The target was a putative ATP-dependent zinc protease domain-containing protein from Cytophagales, or possibly one domain of it: MEIIGRNEFVDLPELGLFGLKAKIDTGAYRSAIHYHDLRIETINNVKTLIITLDLIGDQPVEKKFTDFKITKVKSSFGDKSKRYFIRTKMRIGDIEKMVDLSFSDRSDMRYPLLIGRKVLAKTFLVDVSAKYLHSQNSSD

The starting design was a minibinder of 68 residues: QSVKEEIYRVLQEANEIILVIIADGYVVIEFKDGKELKLDANDKEVRRYRRYFIRLARYVQRELEKSQ

Computed backbone of the complex, before any changes:
């Protein structure tokens, strides 16, 4: 089991995102990444999830996914909404694993990535007194 | 093409990158299509993405080693 801090730098290589600031959230089951815009378009007869991300500096980028999942969730007010998930590679330190990642319109711009229990279980132990254990004091 | 536009291309097309070299004050990026970018590592905008470029370079190197 690898030890991580309450915050870490994370890579999502298949999305071309490197050095994302992540908050470890043991109160959440699933991991989530912040988005600015989300839409579905049909491109060449294939439904395509299109997500606008602004996770590094002020350079928003658009990412497209054809292999995504949709779930319906019911709010506490009874309203139904859709949540979109992808399965993608995630790297923390030297650990790489395939994870489910949902998209969330959250306002905490300091930590665009939240890592939940599904990623942590059987892989990571969280030291809540520490931050950035896998990139501190190095050229990172 | 401005430094910001070059960085945007890197962020957008990161999966097309086959080589990243950080040396001698530069970040050199080569894409699958043969195009190359050479960014001044001391440029203010490039420095904002220093962590990104270092981690991208390590990832690309690891992928190269796996293919051997």
């Amino acid at each position: 089991m690898e030890i991580i801090g309450r915050n870490e730098f994370v890579d999502l290589p298949e999305l071309g995102l490197f050095g994302l600031k992540a908050k470890i959230d043991t109160g959440a089951y699933r991991s989530a990444i912040h988005y600015h815009d989300l839409r579905i378009e049909t491109i060449n007869n294939v439904k395509t999830l299109i997500i606008t991300l602004d996770l590094i500096g002020d350079q928003p980028v658009e990412k497209k996914f054809t292999d995504f999942k949709i779930t319906k969730v019911k709010s506490s007010f009874g309203d139904k909404s859709k949540r979109y998930f992808i399965r993608t590679k995630m790297r923390i330190g030297d650990i790489e694993k395939m994870v489910d990642l949902s998209f969330s319109d959250r306002s905490d711009m300091r930590y665009p990535l939240l890592i939940g229990r599904k990623v942590l279980a059987k892989t990571f132990l969280v030291d809540v007194s520490a931050k950035y254990l896998h990139s501190q004091n190095s050229s990172d | 093409q401005s430094v910001k536009e070059e960085i945007y291309r890197v962020l957008q097309e990161a999966n097309e990158i086959i080589l990243v070299i950080i040396a001698d004050g530069y970040v050199v990026i080569e894409f699958k299509d043969g195009k190359e970018l050479k960014l001044d590592a001391n440029d203010k905008e490039v420095r904002r993405y220093r962590r990104y470029f270092i981690r991208l370079a390590r990832y690309v190197q690891r992928e190269l080693e796996k293919s051997q």

The site spanned the target's strand residues Phe9, Asp11 and Gly16 to Gly19, along with Pro13, Glu14, Arg91 and the stretch from Ile56 to Lys63. The binder's first helix laid Tyr8 and Leu11 against target Val61, while its second gathered Tyr52, Arg55, Leu56 and Tyr59 around target Phe18.

All structures and effects on binding were computed, not measured. Each step introduced mutations into the working design, meaning the best design so far.

Against the starting design, R51Y/R62H likely lost on binding, and by a wide margin. Binder Arg51 had rested on target Phe9, Gly19 and Asp140 and hydrogen-bonded to the Gly19 backbone. Tyrosine lay against target Phe9 and Asn137 without that bond. Binder His62 gave up arginine's packing on target Arg91 and only grazed Glu96. Either loss could have contributed.

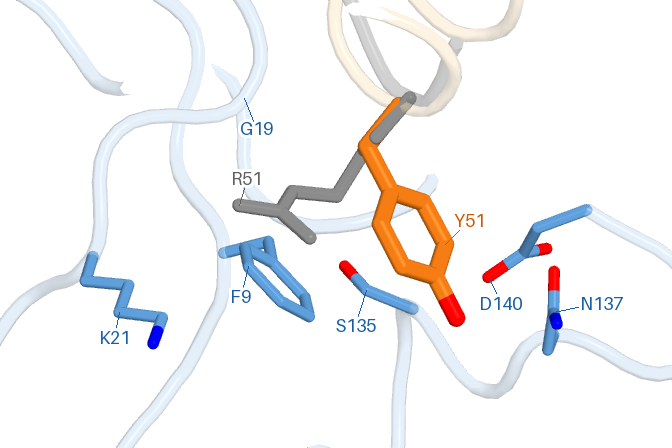
R51Y near target Phe9, Gly19 and Asn137, with the old side chain gray, the new one orange and target residues blue. Only one of the repeated predictions is pictured each time, with dashes for its possible hydrogen bonds; the text counts only contacts that most of the models share.

When N15L/K44P/R55H was introduced, the prediction was steady binding. Binder Leu15 packed on target Glu14 where asparagine had bonded to the backbone, and binder position 44 stayed off the interface. Binder His55 exchanged arginine's salt bridge to target Asp11 for hydrogen bonds to Asp11 and Ser138, still leaning on Phe18. The exchanges seemed to balance, and the mutations were not kept.

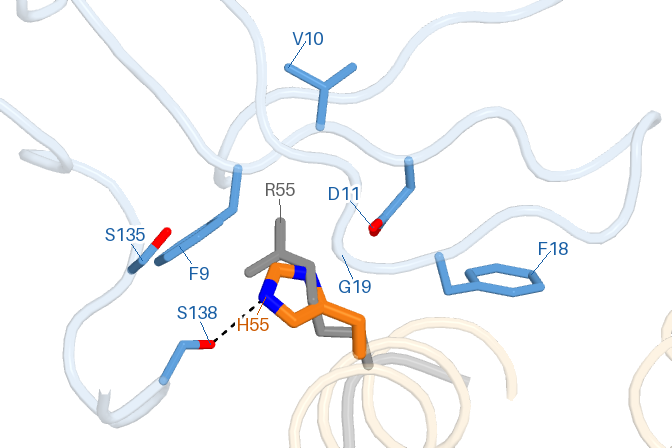
R55H among target Asp11, Phe18, Gly19 and Ser138.

The complex formed by the target and the binder bearing Y49H/R50M/R55H was likely far looser than with the working design. Binder Tyr49 had bonded to the backbone of target Ile56 and covered Ile56, Gly57 and Gln59. The shorter histidine kept only the packing on Ile56. Binder Met50 lost a marginal contact, His55 made no bond to target Asp11, and the binder shifted. Since R55H had just been tolerated, a weaker hold on the target's loop was a plausible cause.

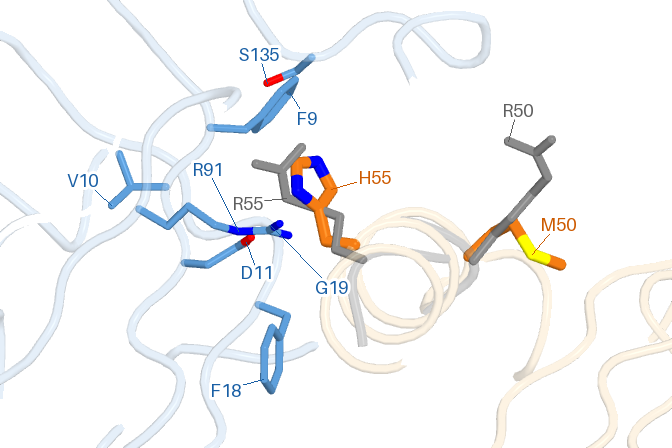
R55H and R50M, shown with target Phe9, Asp11, Phe18 and Gly19.

Against the working design, L11F/R48L/R55H likely lost heavily on binding. The variant could not be placed reliably on the target, leaving only the old contacts to reason from. Binder Leu11 had sat against target Val61, where a phenyl ring may have been too bulky, and leucine could not reproduce the salt bridge from binder Arg48 to target Asp58.

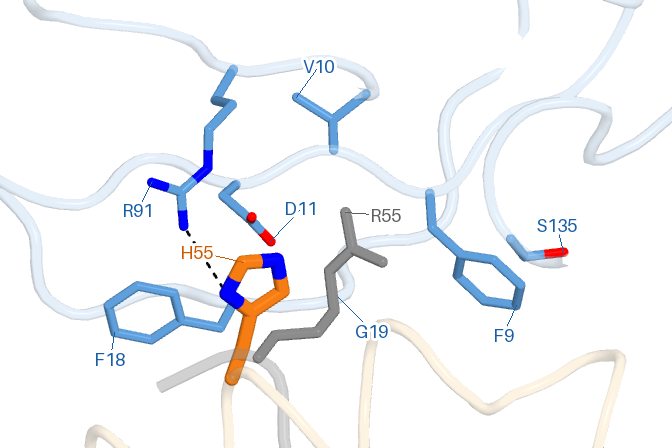
R55H, shown with target Phe9, Asp11 and Phe18.

With Y8R/R55H introduced, predicted binding held level. Binder Tyr8 had packed on target Val61, whereas arginine only brushed Gln59 and Pro60. Binder His55 bonded to target Asp11 and lay against Phe9, Phe18 and Gly19. New contacts elsewhere, including binder Tyr59 on target Arg91, may have offset the lost packing. The working design stayed as it was.

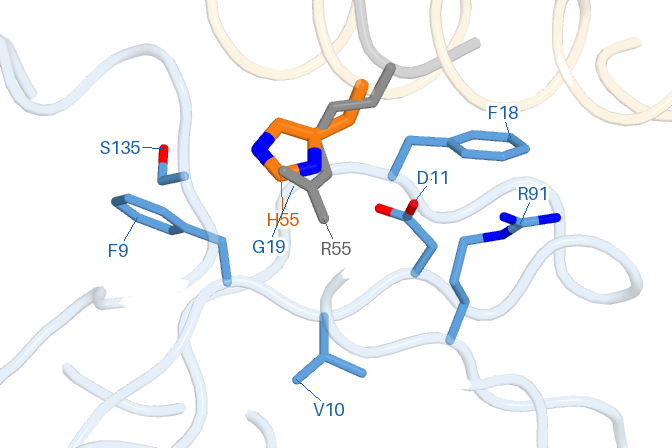
R55H beside target Phe9, Asp11, Phe18 and Gly19.

The complex with the binder bearing Y8R/N15L was likely no different in strength from that of the working design. Binder Arg8 skimmed target Gln59 to Val61, and binder Leu15 again replaced a backbone bond to target Glu14 with packing. Neither original side chain appeared essential, but the step gave no reason to keep the replacements.

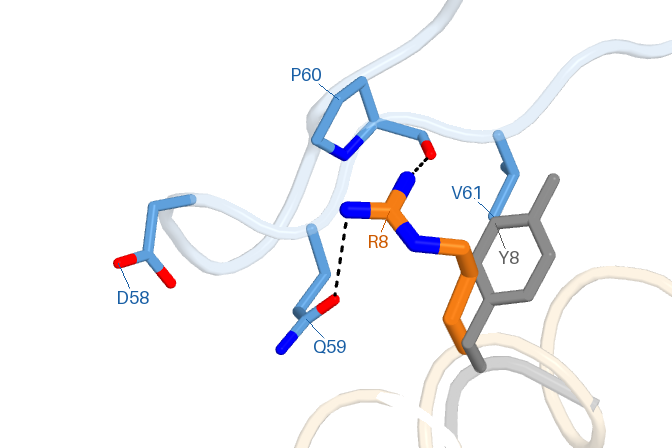
Y8R beside target Asp58, Gln59, Pro60 and Val61.

Against the working design, L11V/L56M likely won on binding. Binder Val11 preserved both the packing on target Val61 and the backbone hydrogen bond to Lys63, while binder Met56 stayed on target Phe18. The gains appeared nearby: binder Asn15 packed on target Glu14, binder Tyr52 met target Gly16, and binder Tyr59 bonded to target Lys89. A smaller valine and a more flexible methionine may have let the helices settle better, though their shares could not be separated. Both entered the working design.

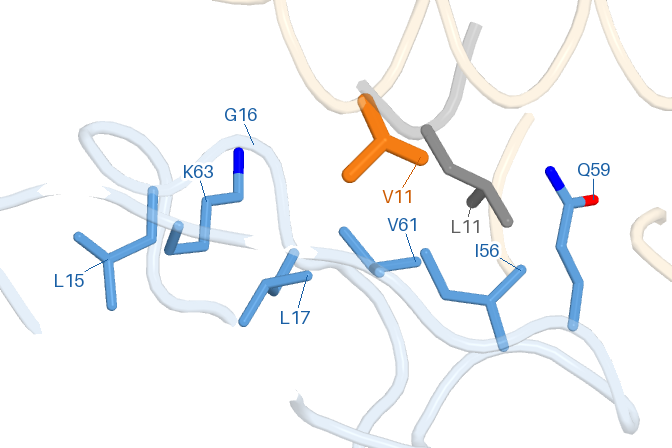
L11V among target Ile56, Val61 and Lys63.

Introducing M56A/E63S gave much looser predicted binding. Binder Ala56 still reached target Phe18, but a methyl group offers an aromatic ring little surface. Binder Ser63 removed a like-charge approach to target Glu96 and made no lasting contact of its own. The recent gains at binder Asn15 and Tyr59 also disappeared. Thinner packing was a reasonable explanation, although the serine could not be cleared.

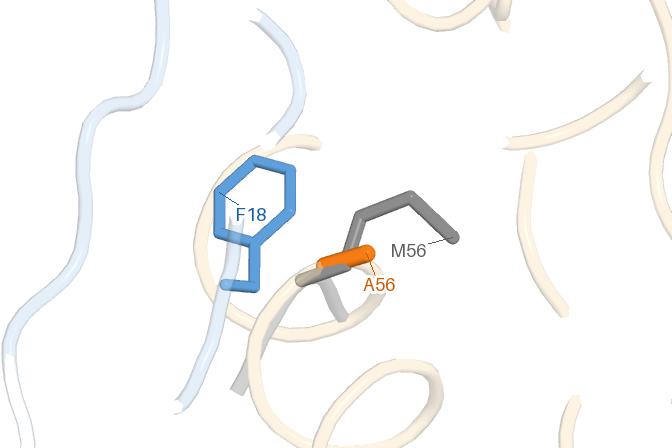
M56A next to target Phe18.

The complex with the binder bearing N15L/R55H/V60L was likely tighter than with the working design. Binder Leu15 kept the packing on target Glu14 without the backbone bond. Binder His55 lay against target Phe9, Asp11, Phe18 and Gly19, with hydrogen bonds to Asp11 and Ser138 replacing the salt bridge. A small polar ring seemed to suit this mixed aromatic and polar patch. Binder Arg51 also reached target Ser138, although the new contacts of binder Tyr52 and Tyr59 were lost.

Binder Leu60 had no consistent contact with the target, and the other two mutations had earlier appeared in ties, so the contacts did not fully explain the gain. All three were carried forward.

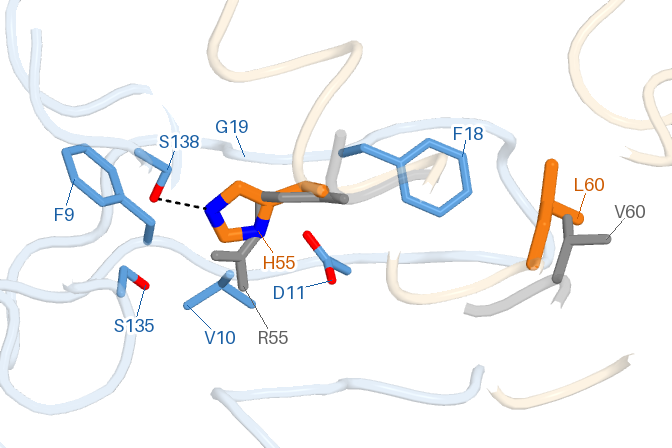
R55H and V60L, shown with target Phe9, Asp11, Phe18 and Ser138.

Against this working design, I18K/K44P/R48E likely lost badly on binding, and no dependable arrangement of the complex emerged. Binder Ile18 and Lys44 had been off the interface, and Arg48 by now only grazed target Ile56 and Gly57, so lost contacts explained little. Lysine in a strand or proline in a helix may have strained the fold, or the glutamate may have been repelled by target Asp58.

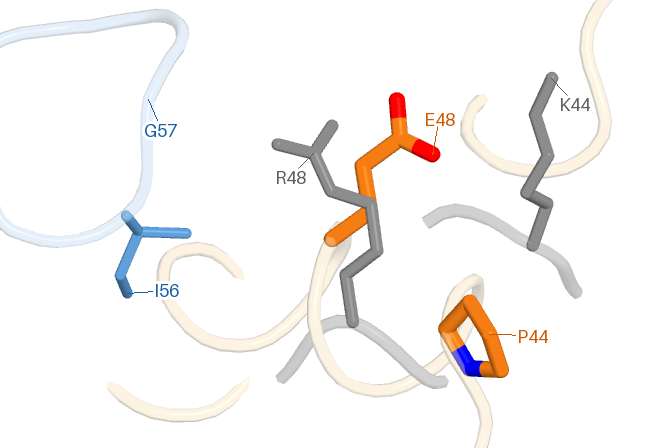
R48E and K44P, shown with target Ile56 and Gly57.

When Y8R/Y49T/M56L was introduced, the prediction was far looser binding, with the binder's position uncertain. Arginine at binder position 8 had been tolerated before, and Leu56 restored the starting residue. Suspicion therefore fell mostly on binder Thr49, probably too short to bond to the backbone of target Ile56 as tyrosine had, though the step did not isolate it.

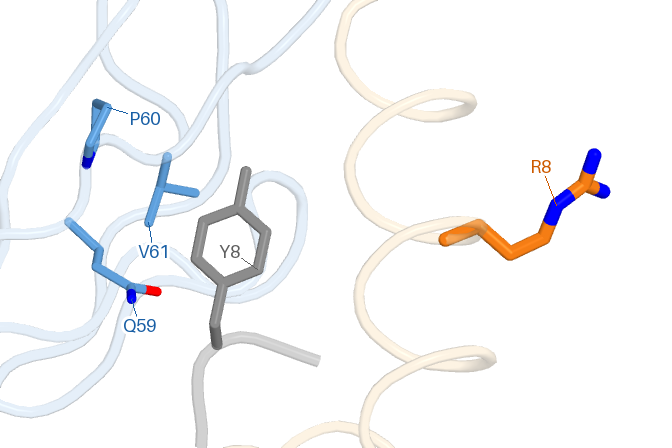
Y8R laid onto the earlier design's pose, near target Gln59, Pro60 and Val61.

The complex with the binder bearing L15Q/H55Y/Y59I was likely much looser than with the working design, and its geometry was unresolved. Binder Leu15 had packed on target Glu14, and binder Tyr59 had spread across target Pro13, Phe18 and Arg91, a surface that isoleucine might cover poorly. Tyrosine at binder position 55 may also have been too long to repeat histidine's bonds to target Asp11 and Ser138.

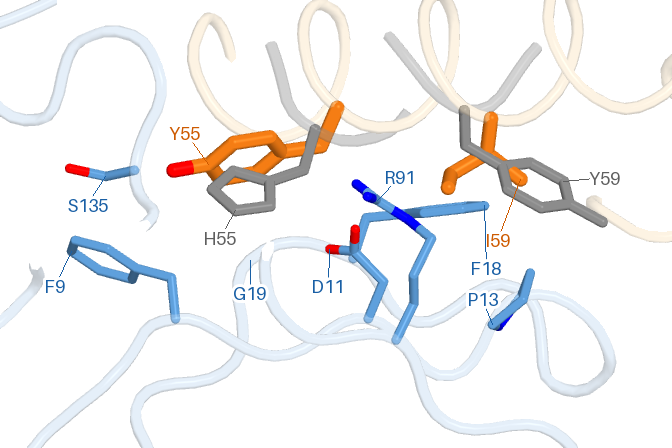
H55Y and Y59I, shown with target Asp11, Pro13, Phe18 and Arg91.

Against the working design, Y59F/R62I/E63S likely lost a great deal on binding. Binder Phe59 retained the tyrosine's packing, but Ile62 could not replace arginine's salt bridge to target Asp94. Binder Ser63 fell out of contact, and His55 lost its bond to target Ser138. Removing the like-charge approaches to target Arg91 and Glu96 apparently did not make up for the missing polar contacts.

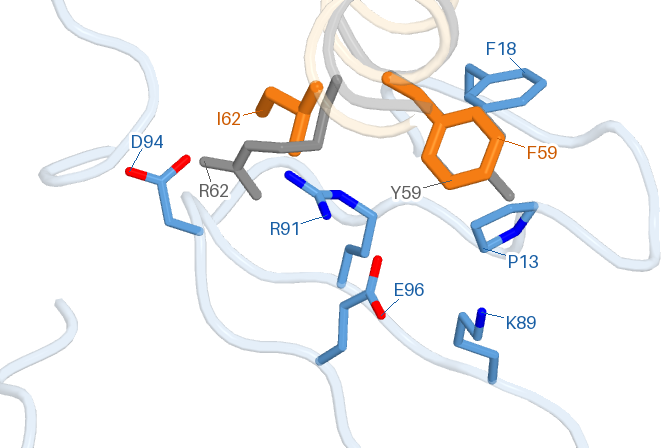
Y59F and R62I near target Pro13, Phe18, Arg91 and Asp94.

Introducing R48P/R58Y led to much weaker modelled binding and no trustworthy placement. Both binder arginines had been peripheral, Arg48 near target Ile56 and Gly57 and Arg58 near target Ser135, so their contacts did not account for the drop. Proline lacks the backbone hydrogen needed within a helix and may have distorted the one carrying most of the interface.

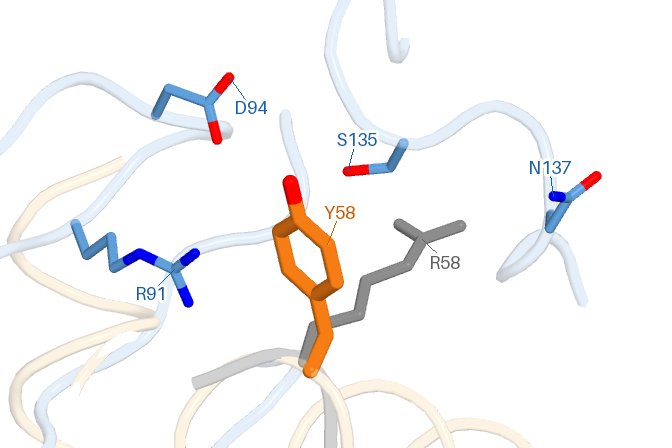
R58Y laid onto the earlier design's pose, near target Arg91, Asp94 and Ser135.

The complex with the binder bearing Y8R/Q12N was likely about as tight as with the working design. Binder Tyr8 had packed on target Gln59 and bonded to the Pro60 backbone, and arginine instead hydrogen-bonded to Gln59. Binder Asn12 fell short of target Val61, which glutamine had touched, while binder Tyr49 picked up target Gly57. This edge of the interface again seemed forgiving, and the working design was retained.

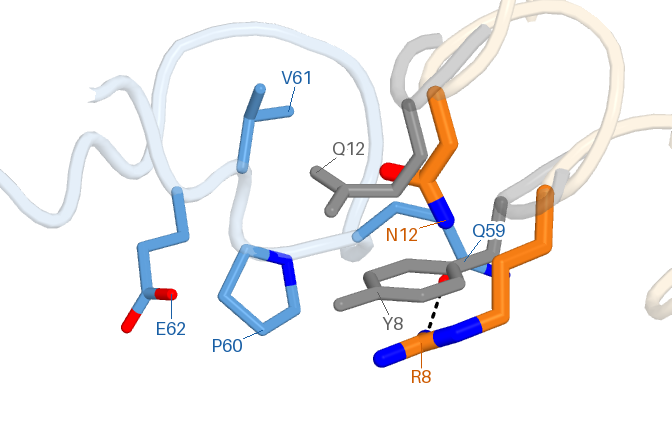
Y8R and Q12N alongside target Gln59, Pro60, Val61 and Glu62.

Against the working design, L15Y/R51N/R58Y likely lost by a wide margin on binding. Binder Tyr15 left target Glu14. Binder Asn51 kept target Phe9 and the Gly19 backbone bond but lacked arginine's reach to Lys21 and Ser138. Binder Tyr58 gained packing on target Arg91 and Gln136 and a bond to Asp94, yet binder His55 lost its packing on target Asp11 and its bond to Ser138. Gains at the rim seemed a poor trade for losses at the centre.

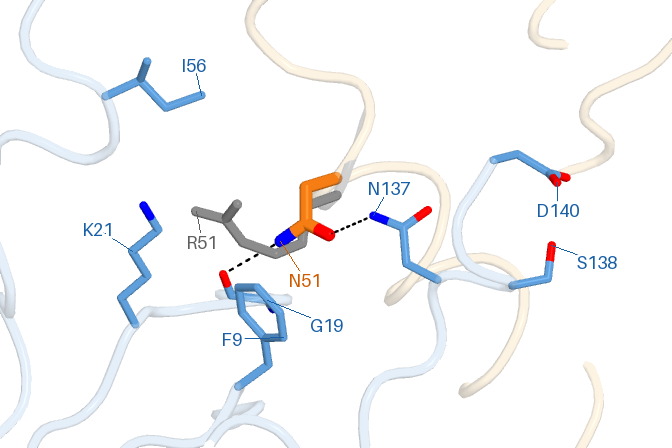
R51N among target Phe9, Gly19, Lys21 and Ser138.

With Y52H/I54Y introduced, the expected result was looser binding. Binder His52 packed on target Phe18 and Ile56 but lost tyrosine's bond to the Gly16 backbone, and binder Tyr54 remained as marginal as the isoleucine had been. Binder His55 also let go of target Asp11, and binder Arg51 of target Ser138, suggesting that the disturbance had spread to neighbouring contacts.

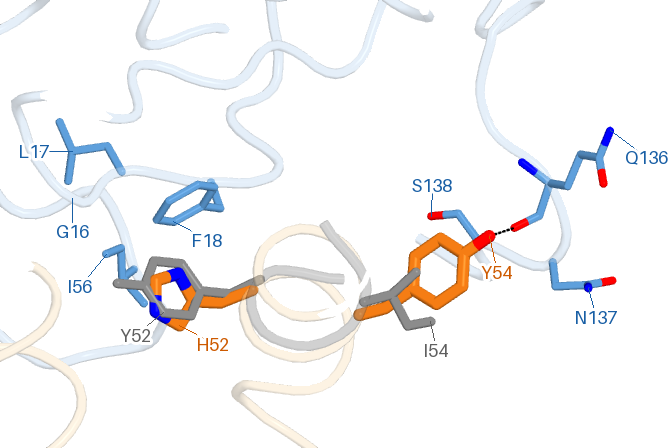
Y52H and I54Y near target Gly16, Phe18, Ile56 and Gln136.

The complex with the binder bearing Q12K/R48H/Y59Q was likely far looser than with the working design, and no clear binding mode was found. Binder Gln12 had touched target Val61, while binder Arg48 had only skirted the target's loop. Glutamine at binder position 59 removed the ring covering target Pro13, Phe18 and Arg91, a plausible cause that could not be separated from the other two.

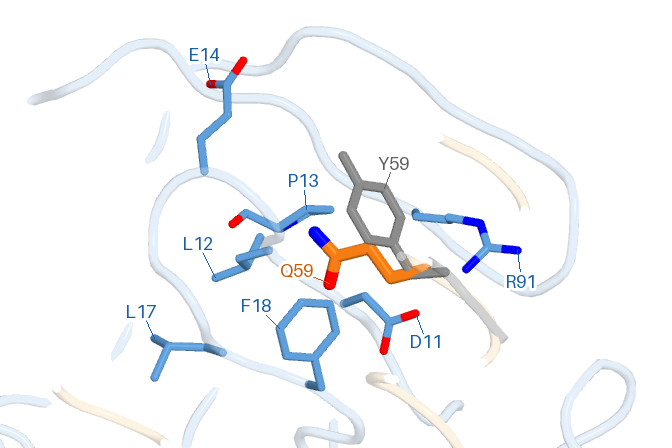
Y59Q laid onto the earlier design's pose, near target Pro13, Phe18 and Arg91.

The best design overall carried L11V/N15L/R55H/L56M/V60L and was predicted to bind far better than the start: QSVKEEIYRVVQEALEIILVIIADGYVVIEFKDGKELKLDANDKEVRRYRRYFIHMARYLQRELEKSQ

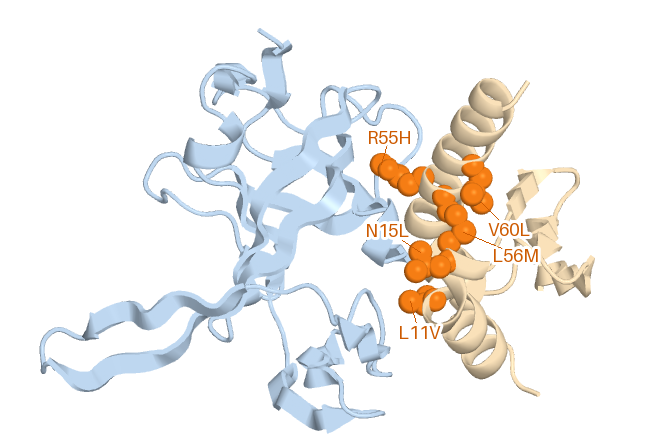
The final complex, with the target pale blue, the binder pale orange and side chains that differ from the start as orange spheres.

The predictions favored a binder whose second helix surrounded target Phe18 with substantial side chains: tyrosines at 52 and 59, methionine at 56, and a histidine at 55 that also bonded to target Asp11 and Ser138. They favored long hydrogen-bonding side chains reaching the target's backbone, with binder Tyr49, Arg51 and Tyr52 meeting target Ile56, Gly19 and Gly16 respectively. Binder Arg62 and Lys66 added salt bridges to target Asp94 and Glu96. On the first helix, compact Val11 suited target Val61, while binder positions 8, 12 and 15 allowed some variation. Binder Leu60 accompanied a gain without a direct role at the interface.

The predictions disfavored variants that shortened binder residues 49, 51, 52 or 62, put alanine at 56 or serine at 63, or replaced Tyr59. Every variant that replaced binder Arg48 also fared poorly, despite its slight contact in the best design. Because all these mutations came in groups, each warning applied most firmly to the combinations tried.